User: The target is protein-L-isoaspartate carboxylmethyltransferase.

Target sequence: MPFRTKELLEEWVAEFEPQTGGTIAIDVLRHDDGPGSDTGLIVVRLGRATTDVYLQPVRAGEACWEVHFNAREEHLVLDPAGVSELARELDKAVALCDFLAQKSADHIASH

Starting nanobody, numbered sequentially along its chain: QVQLVESGGGLVQPGRSLRLSCAASGYKRIPIEMAWYRQAPGKQRELVASIIVDGSAYYADSVKGRFTISRDNGKNTVYLQMNSLKPEDTAVYYCNVEDNKYWGQGTQVTVSS

Advisor: All structures and changes in binding described here are computed predictions that no measurement has confirmed.

User: The first trial makes E33L in the binder's CDR1, with V53S and S56N in CDR2. What happens?

Advisor: The predicted effect is positive, and this design becomes the incumbent. Glu33 only grazes the target, whereas Leu33 nestles against its Leu29, His31 and Leu41, a largely nonpolar patch that plausibly suits leucine better than a charge. Ser53 trades valine's contact with target Tyr54 and Asn70 for a hydrogen bond to that asparagine. Asn56 hydrogen-bonds to target His31, which Ser56 hardly reaches, and binder Ser50 now does too. The substitutions share the credit.

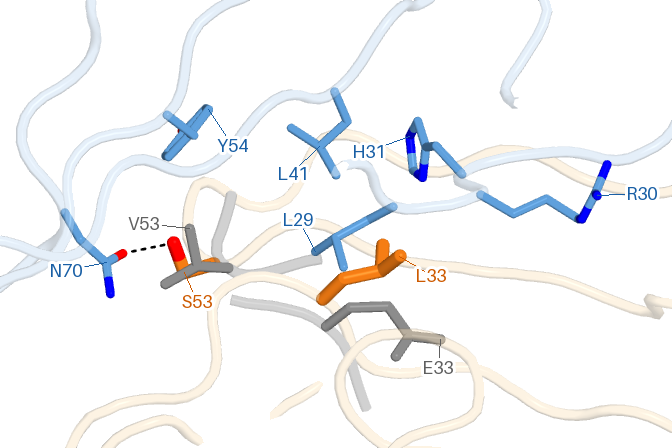
E33L and V53S near target Leu29, His31, Leu41, Tyr54 and Asn70, with old side chains gray, new ones orange and target residues blue. The close-ups each come from a single predicted structure, whose polar contacts are dashed; some don't hold up in repeat predictions, and the text doesn't count them.

User: What about S53N and Y58N in CDR2, with E98W in CDR3?

Advisor: Together they are predicted to be very damaging, so the incumbent stays. In the incumbent, Ser53 bonds to target Asn70, Tyr58 rests against target His31 and Asp32, and Glu98 forms a salt bridge with target Arg45. The variant cannot be placed reliably on the target, leaving no new contacts to explain the loss.

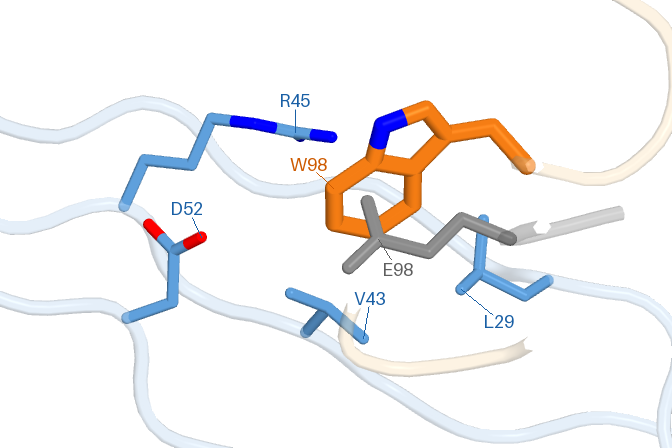
E98W with target Leu29, Val43, Arg45 and Asp52.

User: And Y58P alone?

Advisor: It is predicted to be tolerated, with no real change, and is not adopted. Proline keeps tyrosine's contact with the target's loop residues His31 and Asp32 and also reaches its Asp33. The aromatic ring therefore seems dispensable here.

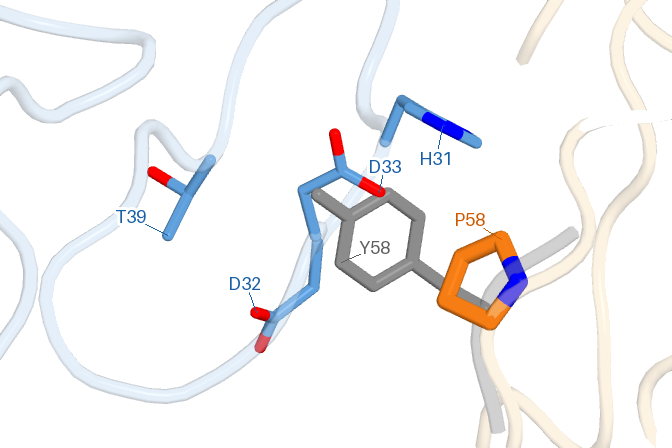
Y58P beside target His31, Asp32 and Asp33.

User: How do L33W and E98Q fare together?

Advisor: The modelled interaction gets much weaker, and both are dropped. Trp33 still touches target Leu29 and bonds to the backbone of target Arg30, but loses leucine's contact with target His31 and Leu41. Gln98 replaces the salt bridge to target Arg45 with a hydrogen bond to target Asp52. A poorly fitting ring, the missing charge or both could be responsible.

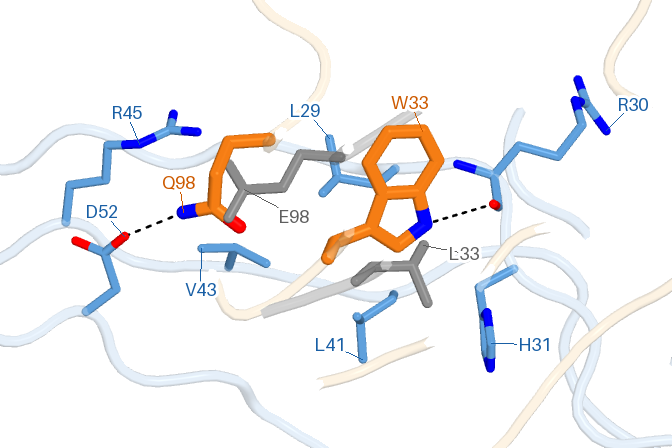
L33W and E98Q among target Leu29, Arg30, His31, Leu41, Arg45 and Asp52.

User: What comes of L33Y with the CDR2 substitutions I51A and I52S?

Advisor: This set is predicted to weaken binding greatly and is discarded. No trustworthy bound arrangement emerges, so the cause is uncertain. In the incumbent, Ile51 scarcely meets the target, but Leu33 and Ile52 both lie against its His31 and Leu41, and changing them together may disrupt that shared patch.

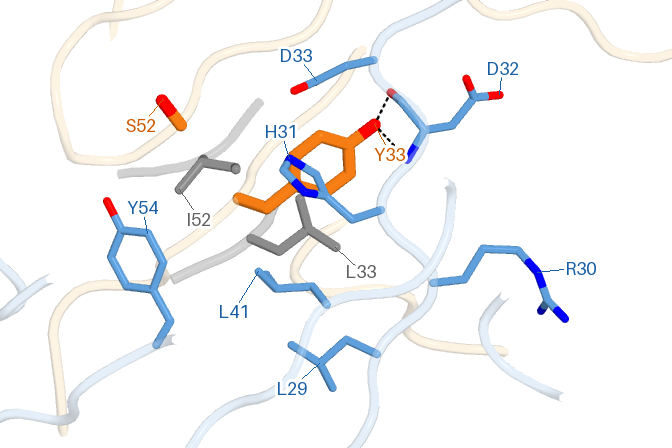
L33Y and I52S with target Leu29, His31, Leu41 and Tyr54.

User: What does Y58K do?

Advisor: It is predicted to strengthen binding and joins the incumbent. Lys58 keeps tyrosine's contacts, extends to target Asp33 and hydrogen-bonds to the target backbone at His31 and Asp38. The binder's framework residue Lys64 also engages target Asp33. A flexible, positive side chain may settle against this acidic loop more easily than a stiff ring.

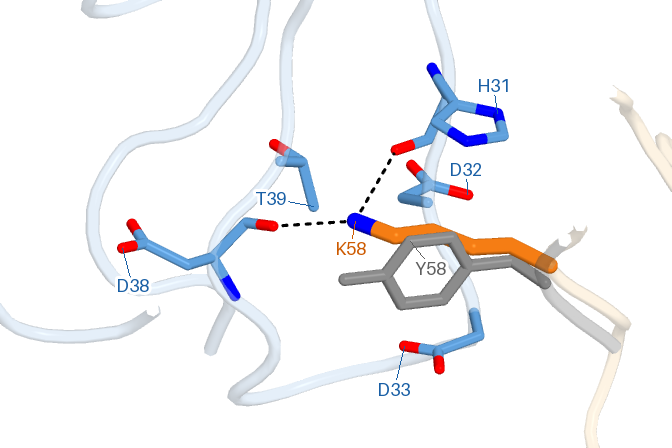
Y58K beside target His31, Asp32, Asp33 and Asp38.

User: Suppose R29S in CDR1 is combined with I51S and E98Y.

Advisor: The predicted effect is negative, so none is kept. Ser29 loses arginine's salt bridge to target Asp52. Tyr98 still leans on target Leu29 but cannot form glutamate's bridge to target Arg45. Position 51 stays marginal to the interface, making the lost charge pairs the likelier cause, though the trial isolates neither.

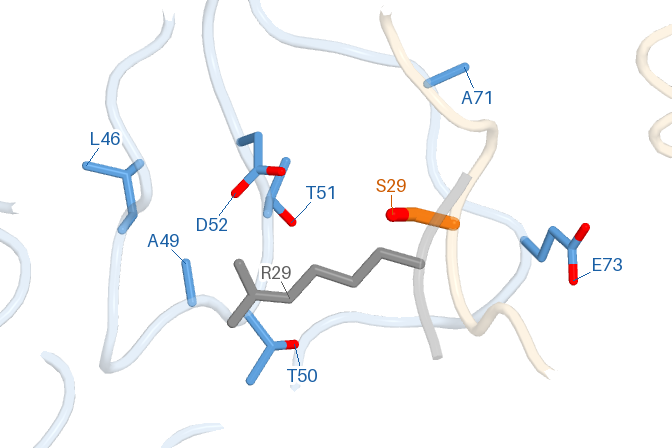
R29S near target Thr50, Asp52 and Ala71.

User: What about E98S by itself?

Advisor: The modelled interaction gets weaker, and Glu98 stays. The short, neutral serine hardly reaches target Leu29 and Arg45, giving up both the packing and the salt bridge. Neighbouring binder Asp99 also loses its hydrogen bond to the backbone of target Arg30. This suggests that glutamate's reach and charge are useful here.

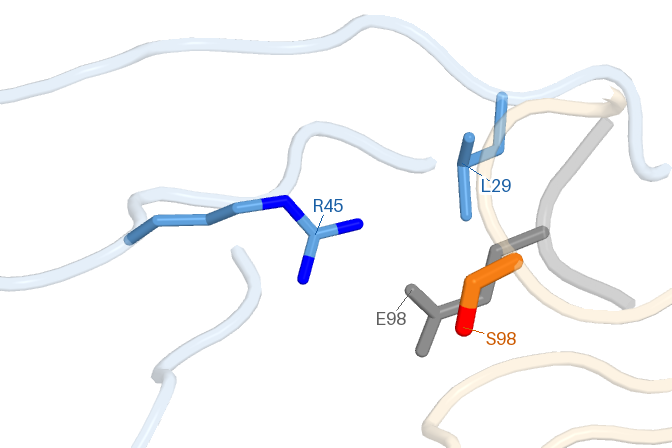
E98S with target Leu29 and Arg45.

User: And I52P?

Advisor: Proline here is predicted to be damaging and is not retained. Ile52 spans target His31, Leu41 and Tyr54, while Pro52 touches only the histidine. Binder Asn56 also switches to bonding that histidine through its backbone. Proline probably covers too little of the nonpolar surface and may reshape CDR2.

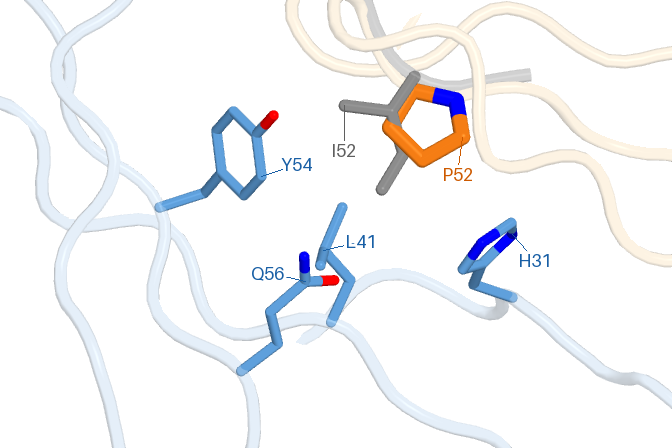
I52P facing target His31, Leu41 and Tyr54.

User: How does I51L with K58A turn out?

Advisor: The pair is predicted to be advantageous and gives the new incumbent. Ala58 gives up lysine's hydrogen bonds to the target backbone yet stays against its His31, Asp32 and Asp33. Leu51, like isoleucine, only brushes target His31. These contacts do not explain the gain, and neither substitution can be credited alone.

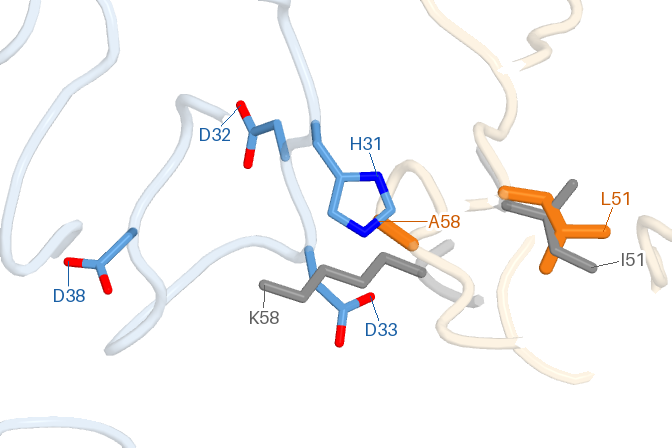
K58A and I51L near target His31, Asp32, Asp33 and Asp38.

User: What follows from L33H and N56L?

Advisor: The predicted effect is strongly negative, leaving the incumbent in place. His33, like tryptophan earlier, bonds to the backbone of target Arg30 but loses touch with target His31 and Leu41. Leu56 has no polar side chain to maintain asparagine's hydrogen bond to target His31. Both changes loosen contact with that histidine, which may account for the drop.

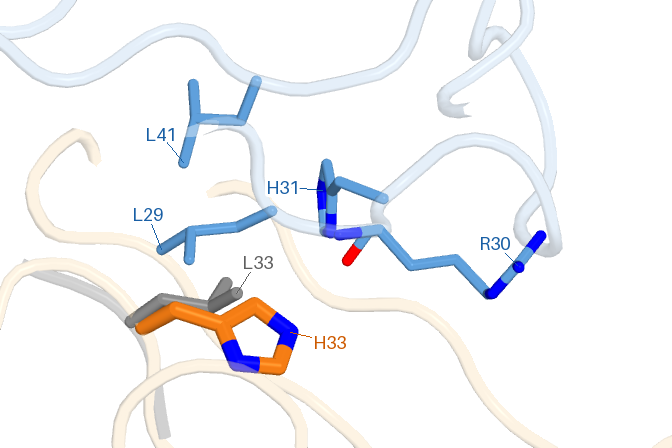
L33H with target Leu29, Arg30, His31 and Leu41.

User: What about I52G with N56M?

Advisor: They are predicted to weaken binding sharply and are set aside. Glycine has no side chain to replace isoleucine against target His31, Leu41 and Tyr54, and Met56 merely skims the surface where asparagine makes a hydrogen bond. Binder Tyr59 and Lys64 also lose hydrogen bonds to target Asp33, suggesting that the disturbance spreads.

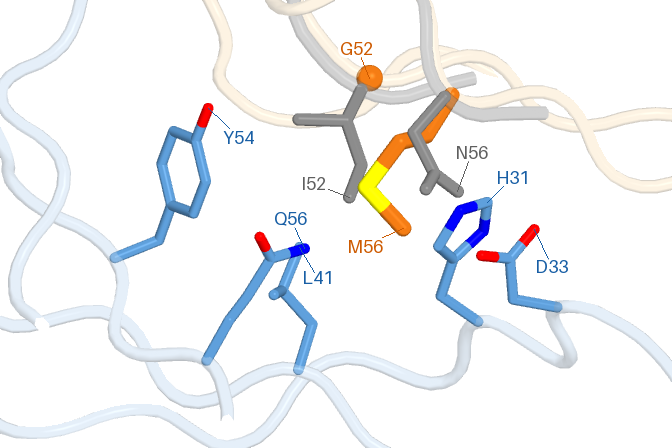
I52G and N56M near target His31, Asp33, Leu41, Tyr54 and Gln56.

User: And L33N together with D54S in CDR2?

Advisor: The modelled interaction gets far weaker, so neither carries forward. Ser54 preserves aspartate's hydrogen bond to target Tyr54. Asn33 is about leucine's size but polar, and makes only faint contact with the target, while binder Asn56 loses its bond to target His31. The contacts point toward position 33, although D54S may contribute.

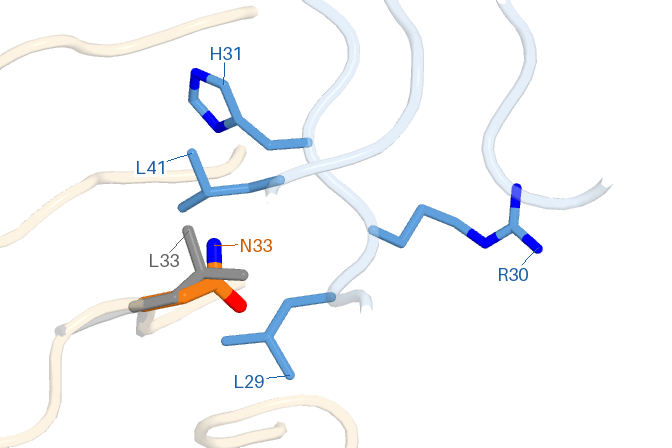
L33N beside target Leu29, Arg30, His31 and Leu41.

User: What does Y59F in CDR2 do?

Advisor: Predicted binding is essentially unchanged, and the incumbent keeps Tyr59. Either residue hydrogen-bonds to target Asp33 through its own backbone, which is presumably why removing the side-chain hydroxyl matters little.

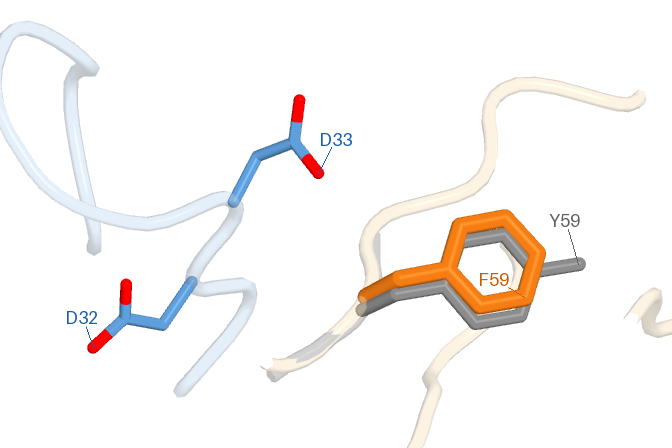
Y59F next to target Asp32 and Asp33.

User: How about I32L in CDR1 and D99E in CDR3?

Advisor: The combination is predicted to be damaging and is not adopted. Leu32 retains isoleucine's contact with target Val43, Tyr54 and Asn70 but loses target Asp52. Glu99 gains a salt bridge to target Lys6 and shifts its packing from target Leu29 to Arg30, while binder Lys101 ends up near the similarly charged target Arg45. Altered fit or repulsion may outweigh the new bridge.

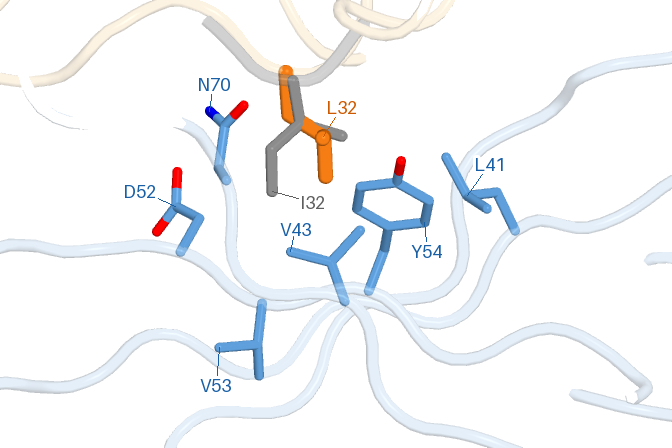
I32L among target Val43, Asp52, Tyr54 and Asn70.

User: What if A58N accompanies Y59F?

Advisor: The predicted effect is large and negative, and the incumbent stands. Asn58 hydrogen-bonds to target His31 but gives up alanine's contact with target Asp32 and Asp33. Phe59 and binder Lys64 both lose their hold on target Asp33. Since Y59F alone is tolerated, the likely cause is Asn58, by itself or in combination with it.

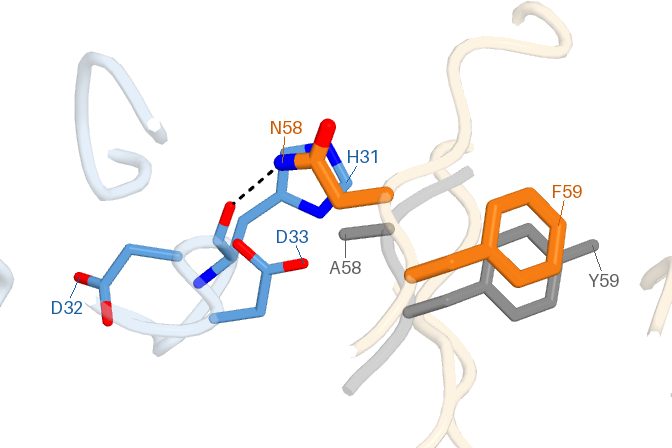
A58N and Y59F along target His31, Asp32 and Asp33.

User: What happens with I52F?

Advisor: The modelled interaction gets much weaker, so Ile52 remains. Phenylalanine keeps isoleucine's partners and adds target Gln56, but other binder residues lose theirs: Leu33 parts from target Leu41, framework Leu47 from target Arg30, and Ser50 from target His31. The larger ring seems to crowd its neighbours out of position.

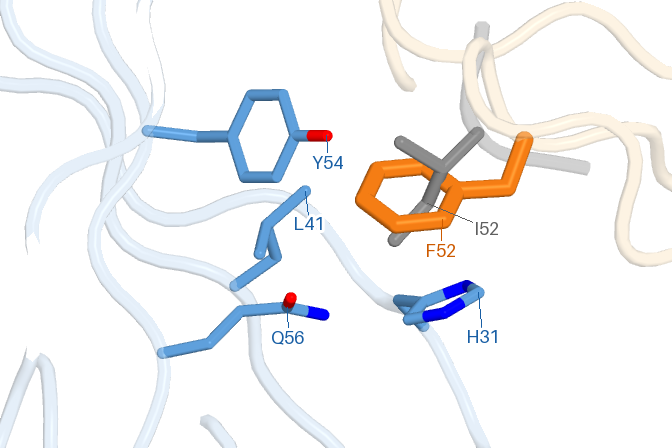
I52F against target His31, Leu41, Tyr54 and Gln56.

User: And L33E, S53V and A58Y?

Advisor: Restoring these starting residues is predicted to weaken binding greatly, and the incumbent is retained. Glu33 forms a salt bridge with target Arg30 but abandons leucine's nonpolar patch. Val53 touches target Tyr54 instead of bonding to target Asn70, and Tyr58 meets only Asp32 of the target loop. The new bridge apparently cannot offset the combined losses.

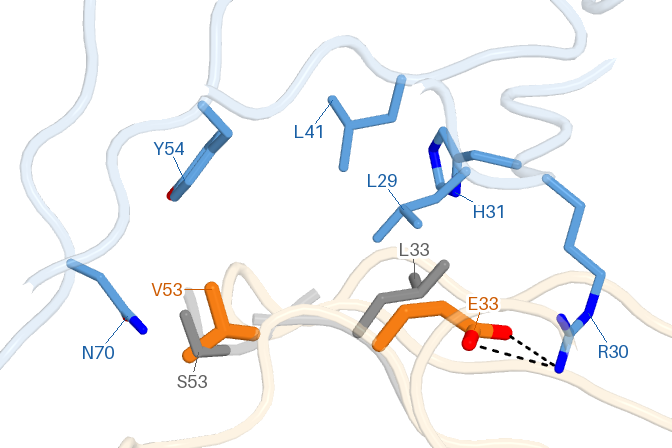
L33E and S53V with target Leu29, Arg30, His31, Leu41, Tyr54 and Asn70.

User: Which design is best overall?

Advisor: The incumbent from the tenth trial, which carries E33L, I51L, V53S, S56N and Y58A relative to the start and is predicted to bind far more strongly.

Final sequence: QVQLVESGGGLVQPGRSLRLSCAASGYKRIPILMAWYRQAPGKQRELVASLISDGNAAYADSVKGRFTISRDNGKNTVYLQMNSLKPEDTAVYYCNVEDNKYWGQGTQVTVSS

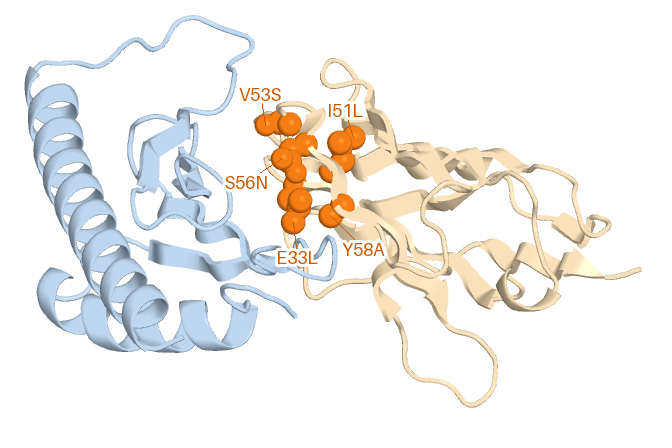
The final complex, with the target pale blue, the binder pale orange and side chains that differ from the start as orange spheres.

User: What does this target want from a binder?

Advisor: The predictions favor medium-sized aliphatic side chains at the centre, with binder Leu33 and Ile52 covering target Leu29, His31, Leu41 and Tyr54, and binder Ile32 alongside. Around them, they favor Arg29 and Glu98 opposite target Asp52 and Arg45, and small polar Ser53 and Asn56 bonding to target Asn70 and His31. Of these positions, only 52 and 98 are tested singly.

At the target's acidic loop, the best design uses a small Ala58, introduced with Leu51, while binder Lys64 and the Tyr59 backbone hold target Asp33. Lysine at 58 is also favored over tyrosine.

The predictions argue against aromatic or polar residues at 33, shrinking or enlarging Ile52, asparagine at 58 and removing the charge at 98. They also disfavor gaining a hydrogen bond or salt bridge at the expense of the central packing.